A nanobody against a PIN domain-containing protein from Spirochaetota

Target sequence: MVAYLDCSVLLRYVLLGDTGLRHAMNFPTLVSSELLEIECRRTISRCRLQNELDDTGVVQALLRLDETFEMMDLVEMDAGIKRRAMGSFPVVIKTLDALHLATALALAEQEDQASIQVFSYDKAMNLCARALGFGAPLLV

Starting nanobody sequence: EVQLVESGGGLVQAGGSLRLSCAASGSITRIKGMGWYRQAPGKQRVVVASIYSERLISYSNSVKGRFTISRDNAKNTVYLQMNSLKPEDTAVYYCWLVQSLRVQYWGQGTQVTVSS

Folding the sequences together gives this model.
């Protein structure tokens, strides 16, 4: 049982206290791409520069984010994952979503694919995950 | 290698309480998370609760407000306090522990039976 998390889930938790991360925590294994840290940290930095967070808010968000990373396995993006992300997907998705879903596909080669659940608030990513045979528990 | 030993199961009347314990021993390096699943007769194993830190705790909707998960890091032990028990809580309860993506452990399970 594997929960694959994208940046949107972590950010809603660390910035807004949203419950999406908590639903994923019902899975023994929490994973994502190594891209996750880059995405999340850049977004928090952007929020500070746009005055959506003050200095205290940035520190608190980064502390919560680091705690979350300690509970996750962040998968390295190897040449195979990059090559798969360059390929076709059943739904039009952005490049970073393609890298995330290519990572999930690589994990499916080593895991029971039916047990991989993709957690995202991005509609296109969720539709693509469902079309690839993954669960998408947050799809509305 | 890690061993998980559950205890605290048994027979209890509806409305009663039980406290499950799960002690981890062996070659424990880093615990990312611990939790509980349950499996009722003839049904699939379903989530009950998980704990990754004091702030990162989750419950299934069916147990929220009635069950409390906690962890003693010094003893590598996870607990499940089960209050207001209902007949539908009858199941084998399994403890789990995660150290990494490929290093997960499961207990043998403990039976909880809630009579009407």
């Amino acid at each position: 049982m594997v929960a694959y998390l994208d940046c949107s889930v972590l950010l809603r938790y660390v910035l807004l206290g949203d419950t999406g991360l908590r639903h994923a925590m019902n899975f023994p294994t929490l994973v994502s791409s190594e891209l996750l840290e880059i995405e999340c940290r850049r977004t928090i930095s952007r929020c500070r520069l746009q005055n959506e967070l003050d200095d205290t808010g940035v520190v608190q968000a980064l502390l919560r984010l680091d705690e979350t990373f300690e509970m996750m396995d962040l998968v390295e993006m190897d040449a195979g994952i990059k090559r798969r992300a360059m390929g076709s997907f059943p739904v039009v998705i952005k490049t970073l979503d393609a890298l995330h879903l290519a990572t999930a596909l690589a994990l499916a080669e080593q895991e029971d694919q039916a047990s991989i659940q993709v957690f995202s608030y991005d509609k296109a990513m969720n539709l693509c995950a469902r079309a690839l045979g993954f669960g998408a528990p947050l799809l509305v | 290698e890690v061993q998980l030993v559950e205890s605290g199961g048994g027979l209890v009347q509806a409305g009663g309480s039980l406290r499950l314990s799960c002690a981890a021993s062996g070659s424990i390096t880093r615990i990312k998370g611990m939790g509980w699943y349950r499996q009722a007769p003839g049904k699939q194993r379903v989530v009950v609760a998980s704990i990754y830190s004091e702030r990162l705790i989750s419950y299934s909707n069916s147990v929220k407000g009635r069950f409390t998960i906690s962890r003693d890091n010094a003893k590598n032990t996870v607990y499940l306090q089960m209050n207001s028990l209902k007949p539908e809580d009858t199941a084998v309860y399994y403890c789990w522990l995660v150290q990494s993506l490929r290093v997960q452990y499961w207990g043998q399970g403990t039976q909880v039976t809630v009579s009407s």

All structures and all effects of mutations described here were predicted by computation, not measured.

1. The first design combined S50T/Y52F/S58N in the binder's CDR2 (residues are numbered sequentially along each chain). Ser50 had hydrogen-bonded to the target backbone at Met25, and Ser58 to target Asn26 and the Arg22 backbone. Tyr52 had lain against target Met25, Leu30 and Met71 and bonded to the backbone of Met25, Phe27 and Pro28. What followed for predicted binding was impairment, and the starting design remained the reference. The variant could not be placed reliably on the target, so its contacts offered no explanation.

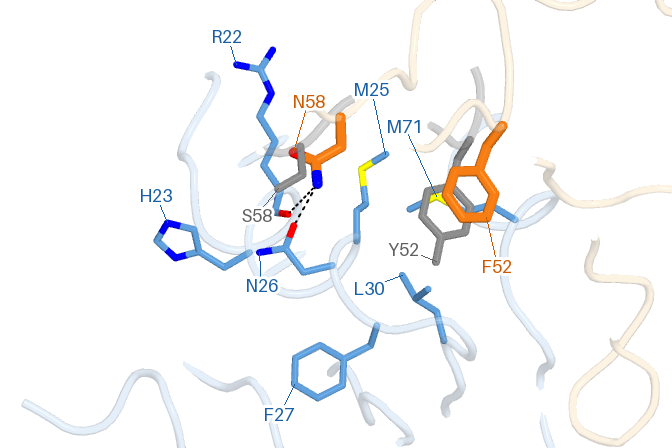
Y52F and S58N near target Arg22, Met25, Asn26, Leu30 and Met71, with old side chains in gray, new ones in orange and target residues in blue. Throughout, dashed lines are the polar contacts of just the one model drawn; the text follows the consensus of the predictions, so the two can differ.

2. Q104E changed a CDR3 glutamine that had hydrogen-bonded to target Thr29. Modelled binding improved, and this design became the reference. Glu104 kept that bond, while binder Tyr52 lost its bond to the backbone of target Met25. A carboxylate may have accepted the hydrogen bond from Thr29 more strongly than the amide had, although no new contact accounted for the gain.

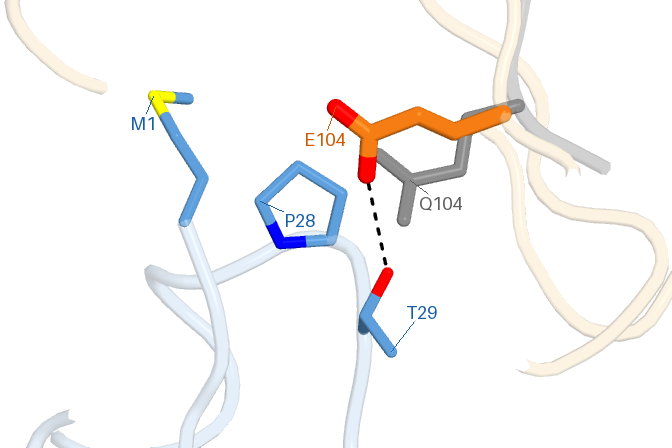
Q104E beside target Met1, Pro28 and Thr29.

3. Y52H replaced the tyrosine that rested on target Met25, Leu30 and Met71 and still bonded to the backbone of Phe27 and Pro28. When it was applied, predicted binding went up, and the mutation was carried forward. His52 packed against the same nonpolar side chains but made neither backbone bond. Those bonds therefore seemed dispensable, and the smaller, polar ring may have fitted more easily where the hydrophobic patch met exposed backbone.

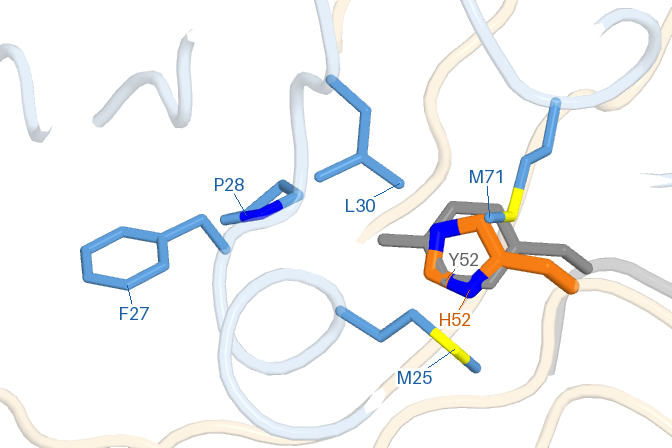
Y52H among target Met25, Phe27, Pro28, Leu30 and Met71.

4. S50P/S58N/S100G replaced three binder serines. Ser50 had bonded to the backbone of target Met25. Ser58 had touched target Arg22 and Met25 and bonded to Asn26 and the Arg22 backbone, while Ser100 in CDR3 had only grazed target Asp73. This variant was computed to bind better and became the reference. Pro50 lay against Met25, Asn58 preserved the serine's hydrogen bonds, and Gly100 made no lasting contact. Binder His52 gained a bond to the Met25 backbone, binder Arg102 settled onto target Thr29 and Val31, and binder Leu101 lost its packing and backbone bond with Asp73. Proline may have stiffened the base of CDR2 while glycine let CDR3 rearrange, but their contributions and that of Asn58 could not be separated.

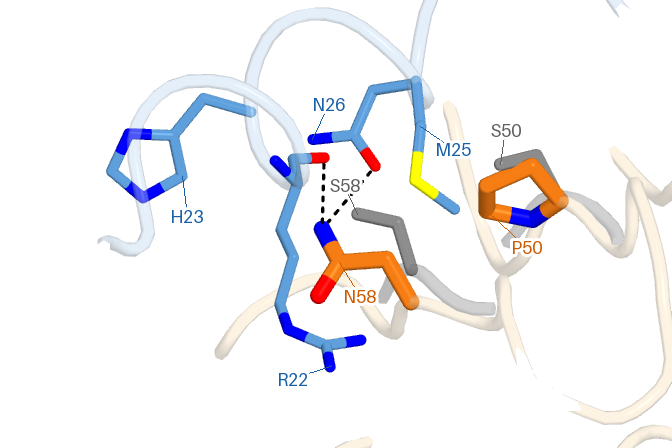
S58N and S50P beside target Arg22, His23, Met25 and Asn26.

5. R30S shortened a CDR1 arginine that had hydrogen-bonded to the backbone of target Glu70. With serine present, the binder's predicted hold stayed about the same, and the reference was kept. Ser30 had no steady contact with the target, which suggested that the arginine's bond had contributed little.

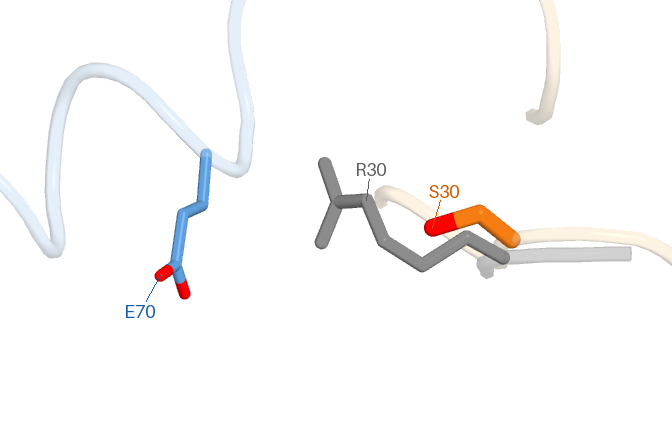
R30S near target Glu70.

6. R30H/P50I/L56Y altered the same arginine, the proline on target Met25, and Leu56, which had nestled among target Tyr13, Met25, Glu67 and Met71. With these mutations in place, the binder was predicted to underperform the reference by a wide margin, and none was kept. No dependable binding pose emerged. The larger residues at binder positions 50 and 56 may have crowded the surface around Met25, but neither was tested alone.

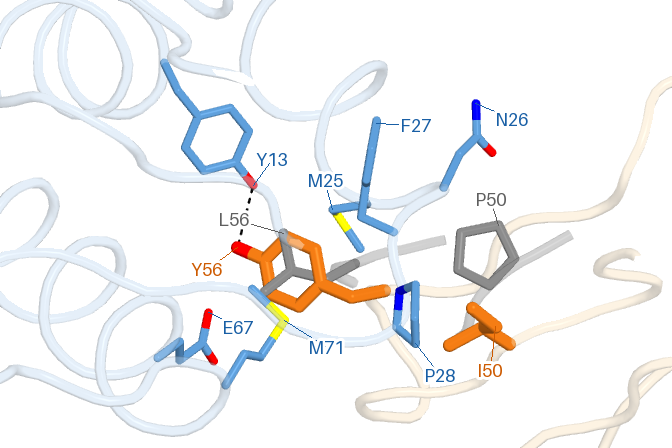
L56Y and P50I with target Tyr13, Met25, Asn26, Glu67 and Met71.

7. R30V/I57Y/N58Q changed the binder's link to target Glu70 and two CDR2 residues facing target Arg22. Ile57 had bonded to Arg22 through its own backbone, and Asn58 had packed against it while bonding to its backbone and to target Asn26. The predicted result was little net effect on binding, so the reference stood. Val30 made no steady contact, and Tyr57 kept the backbone bond, which needs no particular side chain. Gln58 retained only the packing, and binder His52 lost its bond to target Met25. Either the lost bonds mattered little or the mutations offset one another.

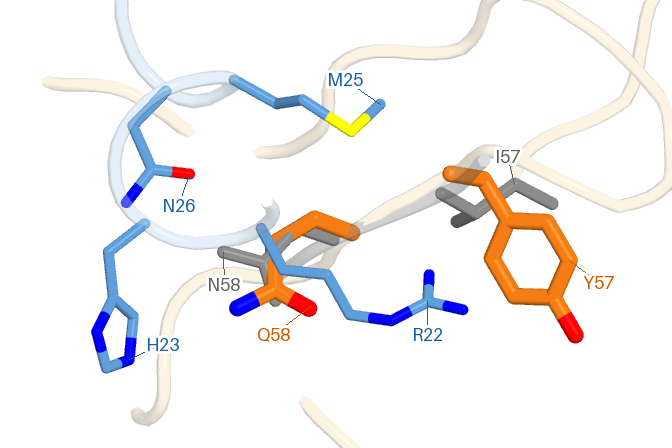
N58Q and I57Y beside target Arg22, His23, Met25 and Asn26.

8. S53Y put an aromatic ring where a CDR2 serine had hydrogen-bonded to target Glu67. Modelled binding suffered, and the serine was retained. Tyr53 lay against target Glu67 and Glu70 without that bond. Binder Leu56 came away from target Tyr13 and Met25, and binder Arg55 stopped packing against Glu67. The ring's bulk probably displaced its neighbors, a cost that gains elsewhere, including a salt bridge from binder Arg30 to Glu70, did not appear to repay.

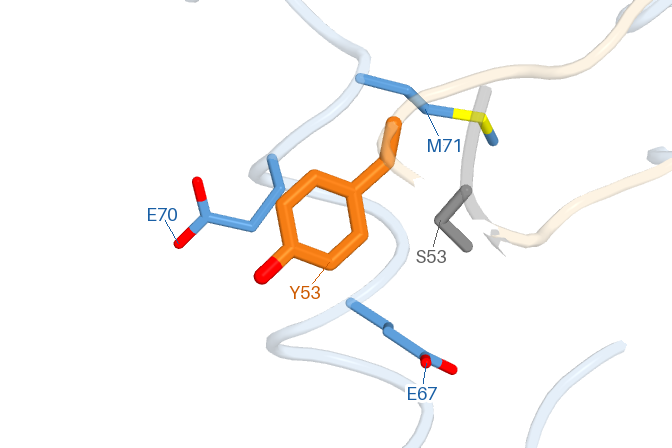
S53Y near target Glu67, Glu70 and Met71, with the old binder laid onto the new pose.

9. L101V trimmed a CDR3 leucine that by now only brushed target Asp73. Once it was applied, computed binding rose, and the design became the reference. Val101 was just as marginal a contact, but neighboring binder Arg102 gained a hydrogen bond to target Gln110, while binder His52 lost its bond to the target Met25 backbone. The benefit may have been indirect, with the beta-branched valine shaping the loop to position Arg102.

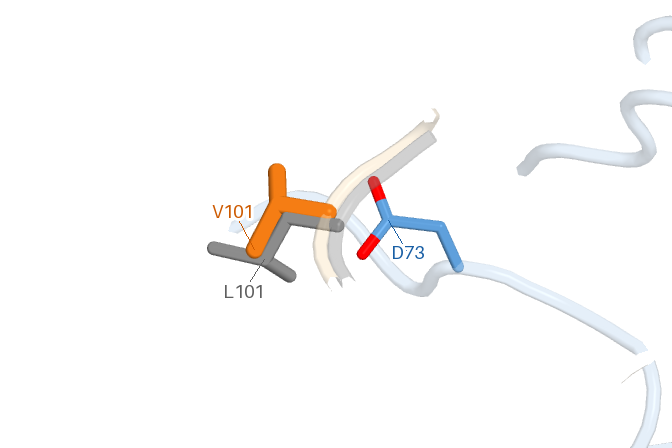
L101V near target Asp73.

10. K32G removed a CDR1 side chain that had stretched along target Met71 and Met72 and formed a salt bridge with Asp73. With glycine present, the predicted hold loosened greatly, and the mutation was dropped. Gly32 made no stable contact. Binder Val101 moved against Met72 and Asp73, but binder Tyr37 lost its packing with target Pro28, as did Arg102 with target Thr29 and Val31. Lysine probably suited this site by offering both a hydrocarbon stem for the methionines and a positive tip for the aspartate.

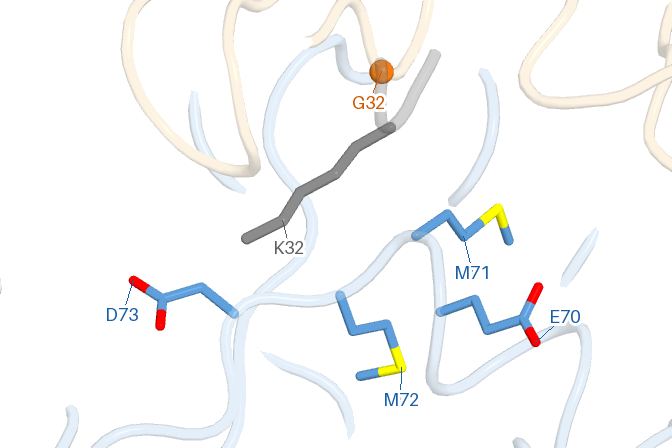
K32G beside target Glu70, Met71, Met72 and Asp73.

11. H52K/S53H/N58E changed the binder's ring on target Met25, Leu30 and Met71, its serine at target Glu67, and its asparagine at target Arg22 and Asn26. With all three in place, predicted binding fell far short of the reference, which was kept. The modelled pose was too uncertain to interpret. A charge on the hydrophobic patch and added bulk at position 53 were plausible causes, though neither was isolated here.

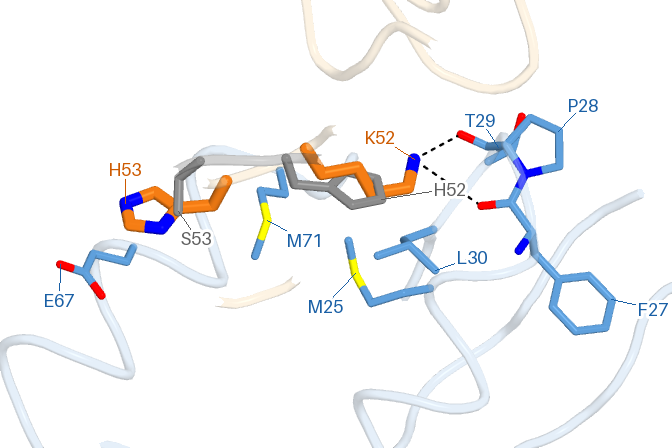
H52K and S53H with target Met25, Leu30, Glu67 and Met71.

12. R55N/L56I/R102V spanned CDR2 and CDR3. Arg55 had formed a salt bridge with target Glu67, and Leu56 had touched target Tyr13, Met25, Glu67 and Met71. Arg102 had lain across target Thr29, Val31 and Leu107, pairing with Asp73 and Glu111 and bonding to Gln110. Severe impairment of predicted binding followed, and the reference was unchanged. Asn55 hydrogen-bonded to Glu67, Ile56 no longer reached Tyr13, and Val102 merely skimmed the target. Binder Lys32 also lost its methionine packing, and Ser53 its bond to Glu67. Losing the reach and charge of Arg102 seemed the likeliest cause, although the other mutations may have shared in it.

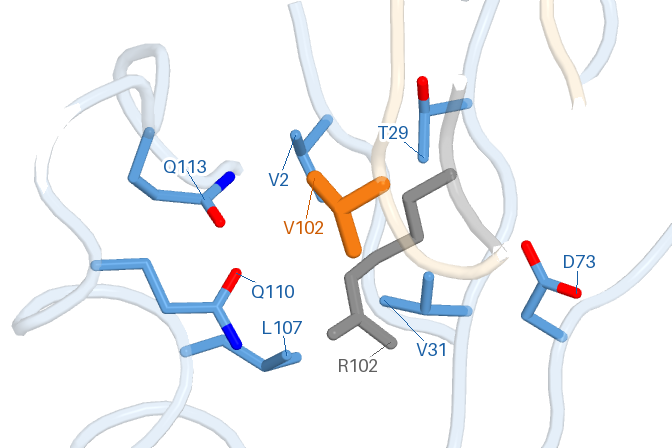
R102V with target Thr29, Val31, Asp73, Leu107 and Gln110.

13. S53R/I57L/R102K replaced the serine bonded to target Glu67, an isoleucine lightly touching target Arg22 and Met25, and the arginine bridging target Asp73 and Glu111. Computed binding suffered heavily, and the design was set aside. It yielded no trustworthy pose. Lysine cannot reproduce arginine's broad hydrogen-bonding group, but the large residue at position 53 could equally have been responsible.

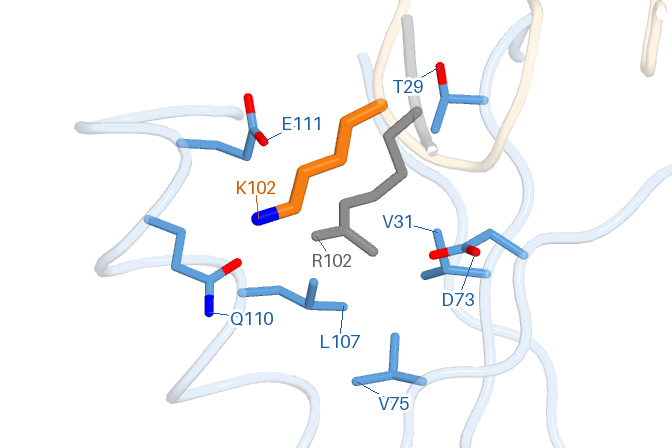
R102K near target Thr29, Val31, Asp73, Gln110 and Glu111, with the variant laid onto the earlier design's pose.

14. I57V shortened the CDR2 isoleucine at the fringe of target Arg22 and Met25. When it was applied, predicted binding stayed essentially flat, and the reference kept Ile57. Val57 bonded to Arg22 through its own backbone, and binder Ser53 lost its packing against target Glu67. The side chain at position 57 appeared to matter little.

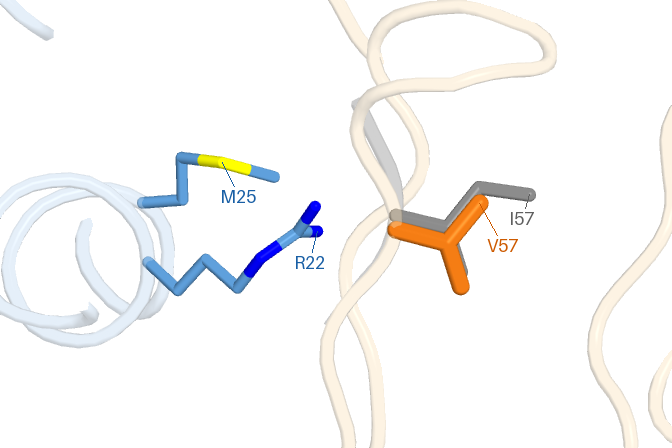
I57V beside target Arg22 and Met25.

15. R55L replaced the CDR2 arginine that had leaned on target Glu67 and formed a salt bridge with it. The variant was predicted to bind much like the reference and was not adopted. Leu55 and binder Ile57 used their backbones to bond to target Arg22, and binder His52 traded packing against target Met25 for Glu70. The salt bridge seemed replaceable, perhaps because these new contacts compensated.

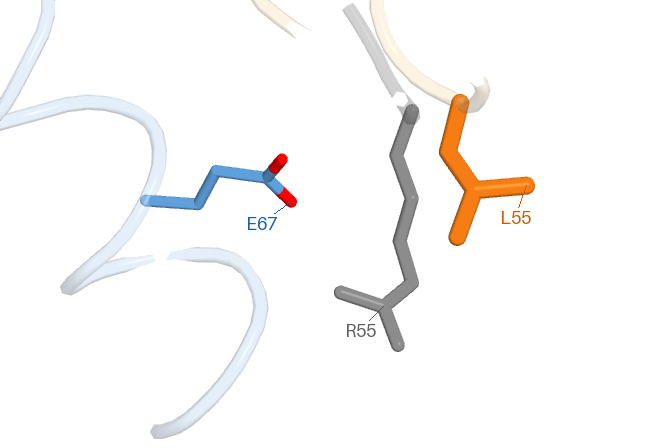
R55L near target Glu67.

16. S53L substituted a nonpolar side chain for the serine that touched and hydrogen-bonded to target Glu67. With leucine present, the modelled hold loosened sharply, and the reference stood. Leu53 rested on target Glu70 and Met71 instead. Despite new polar contacts elsewhere, binder Lys32 lost its packing with target Met71 and Met72, and Pro50 with target Met25. As with tyrosine, a larger residue appeared both to forfeit the Glu67 bond and to disturb the surrounding fit.

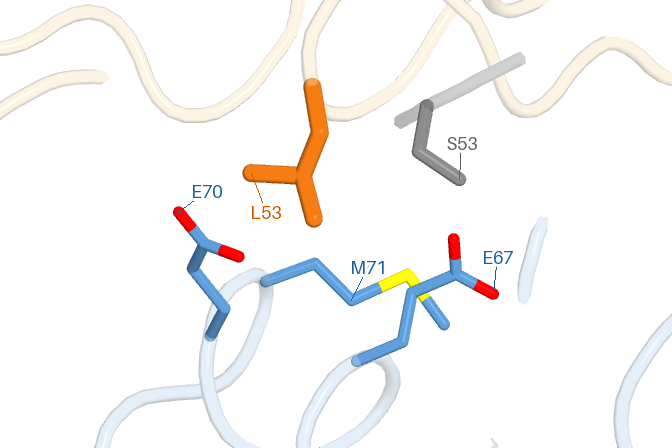
S53L beside target Glu67, Glu70 and Met71.

The best design overall was design 9, which carried S50P/Y52H/S58N/S100G/L101V/Q104E. It had a confidently modelled interface and was predicted to bind far better than the starting nanobody.

Final sequence: EVQLVESGGGLVQAGGSLRLSCAASGSITRIKGMGWYRQAPGKQRVVVAPIHSERLINYSNSVKGRFTISRDNAKNTVYLQMNSLKPEDTAVYYCWLVQGVRVEYWGQGTQVTVSS

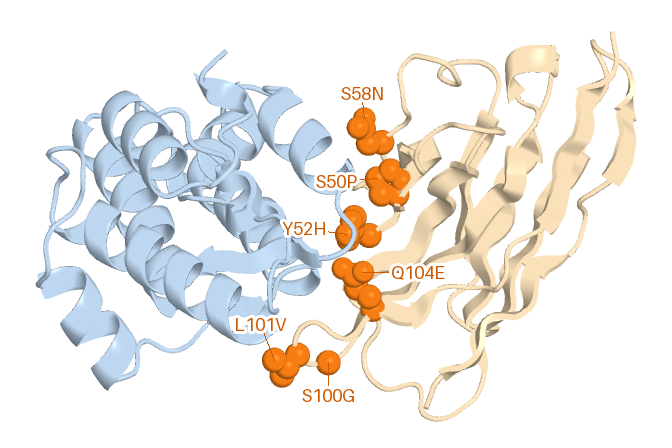
The final complex, with the target in pale blue, the binder in pale orange and side chains that differ from the start as orange spheres.

The predictions favored a compact CDR2 over the target's Met25, Leu30 and Met71 patch. Histidine was preferred to tyrosine at binder position 52, with Pro50 and Leu56 packing alongside, a small hydrogen-bonding serine at 53 facing target Glu67, and Asn58 bonding to target Arg22 and Asn26. They also favored long, positive side chains near target Asp73: Lys32, supported by a single mutation, and Arg102, supported by its contacts and by combined mutations only. Valine was preferred to leucine at binder position 101, and glutamate to glutamine at 104, opposite target Thr29. Binder Tyr37, Trp96, Val98 and Trp106 surrounded target Pro28, though they were never varied.

Binder positions 30, 55 and 57 tolerated the single substitutions tried. The predictions argued most clearly against enlarging Ser53 or removing the Lys32 side chain and, less directly, against replacing Arg102, putting lysine at 52 or adding bulk at 50 and 56.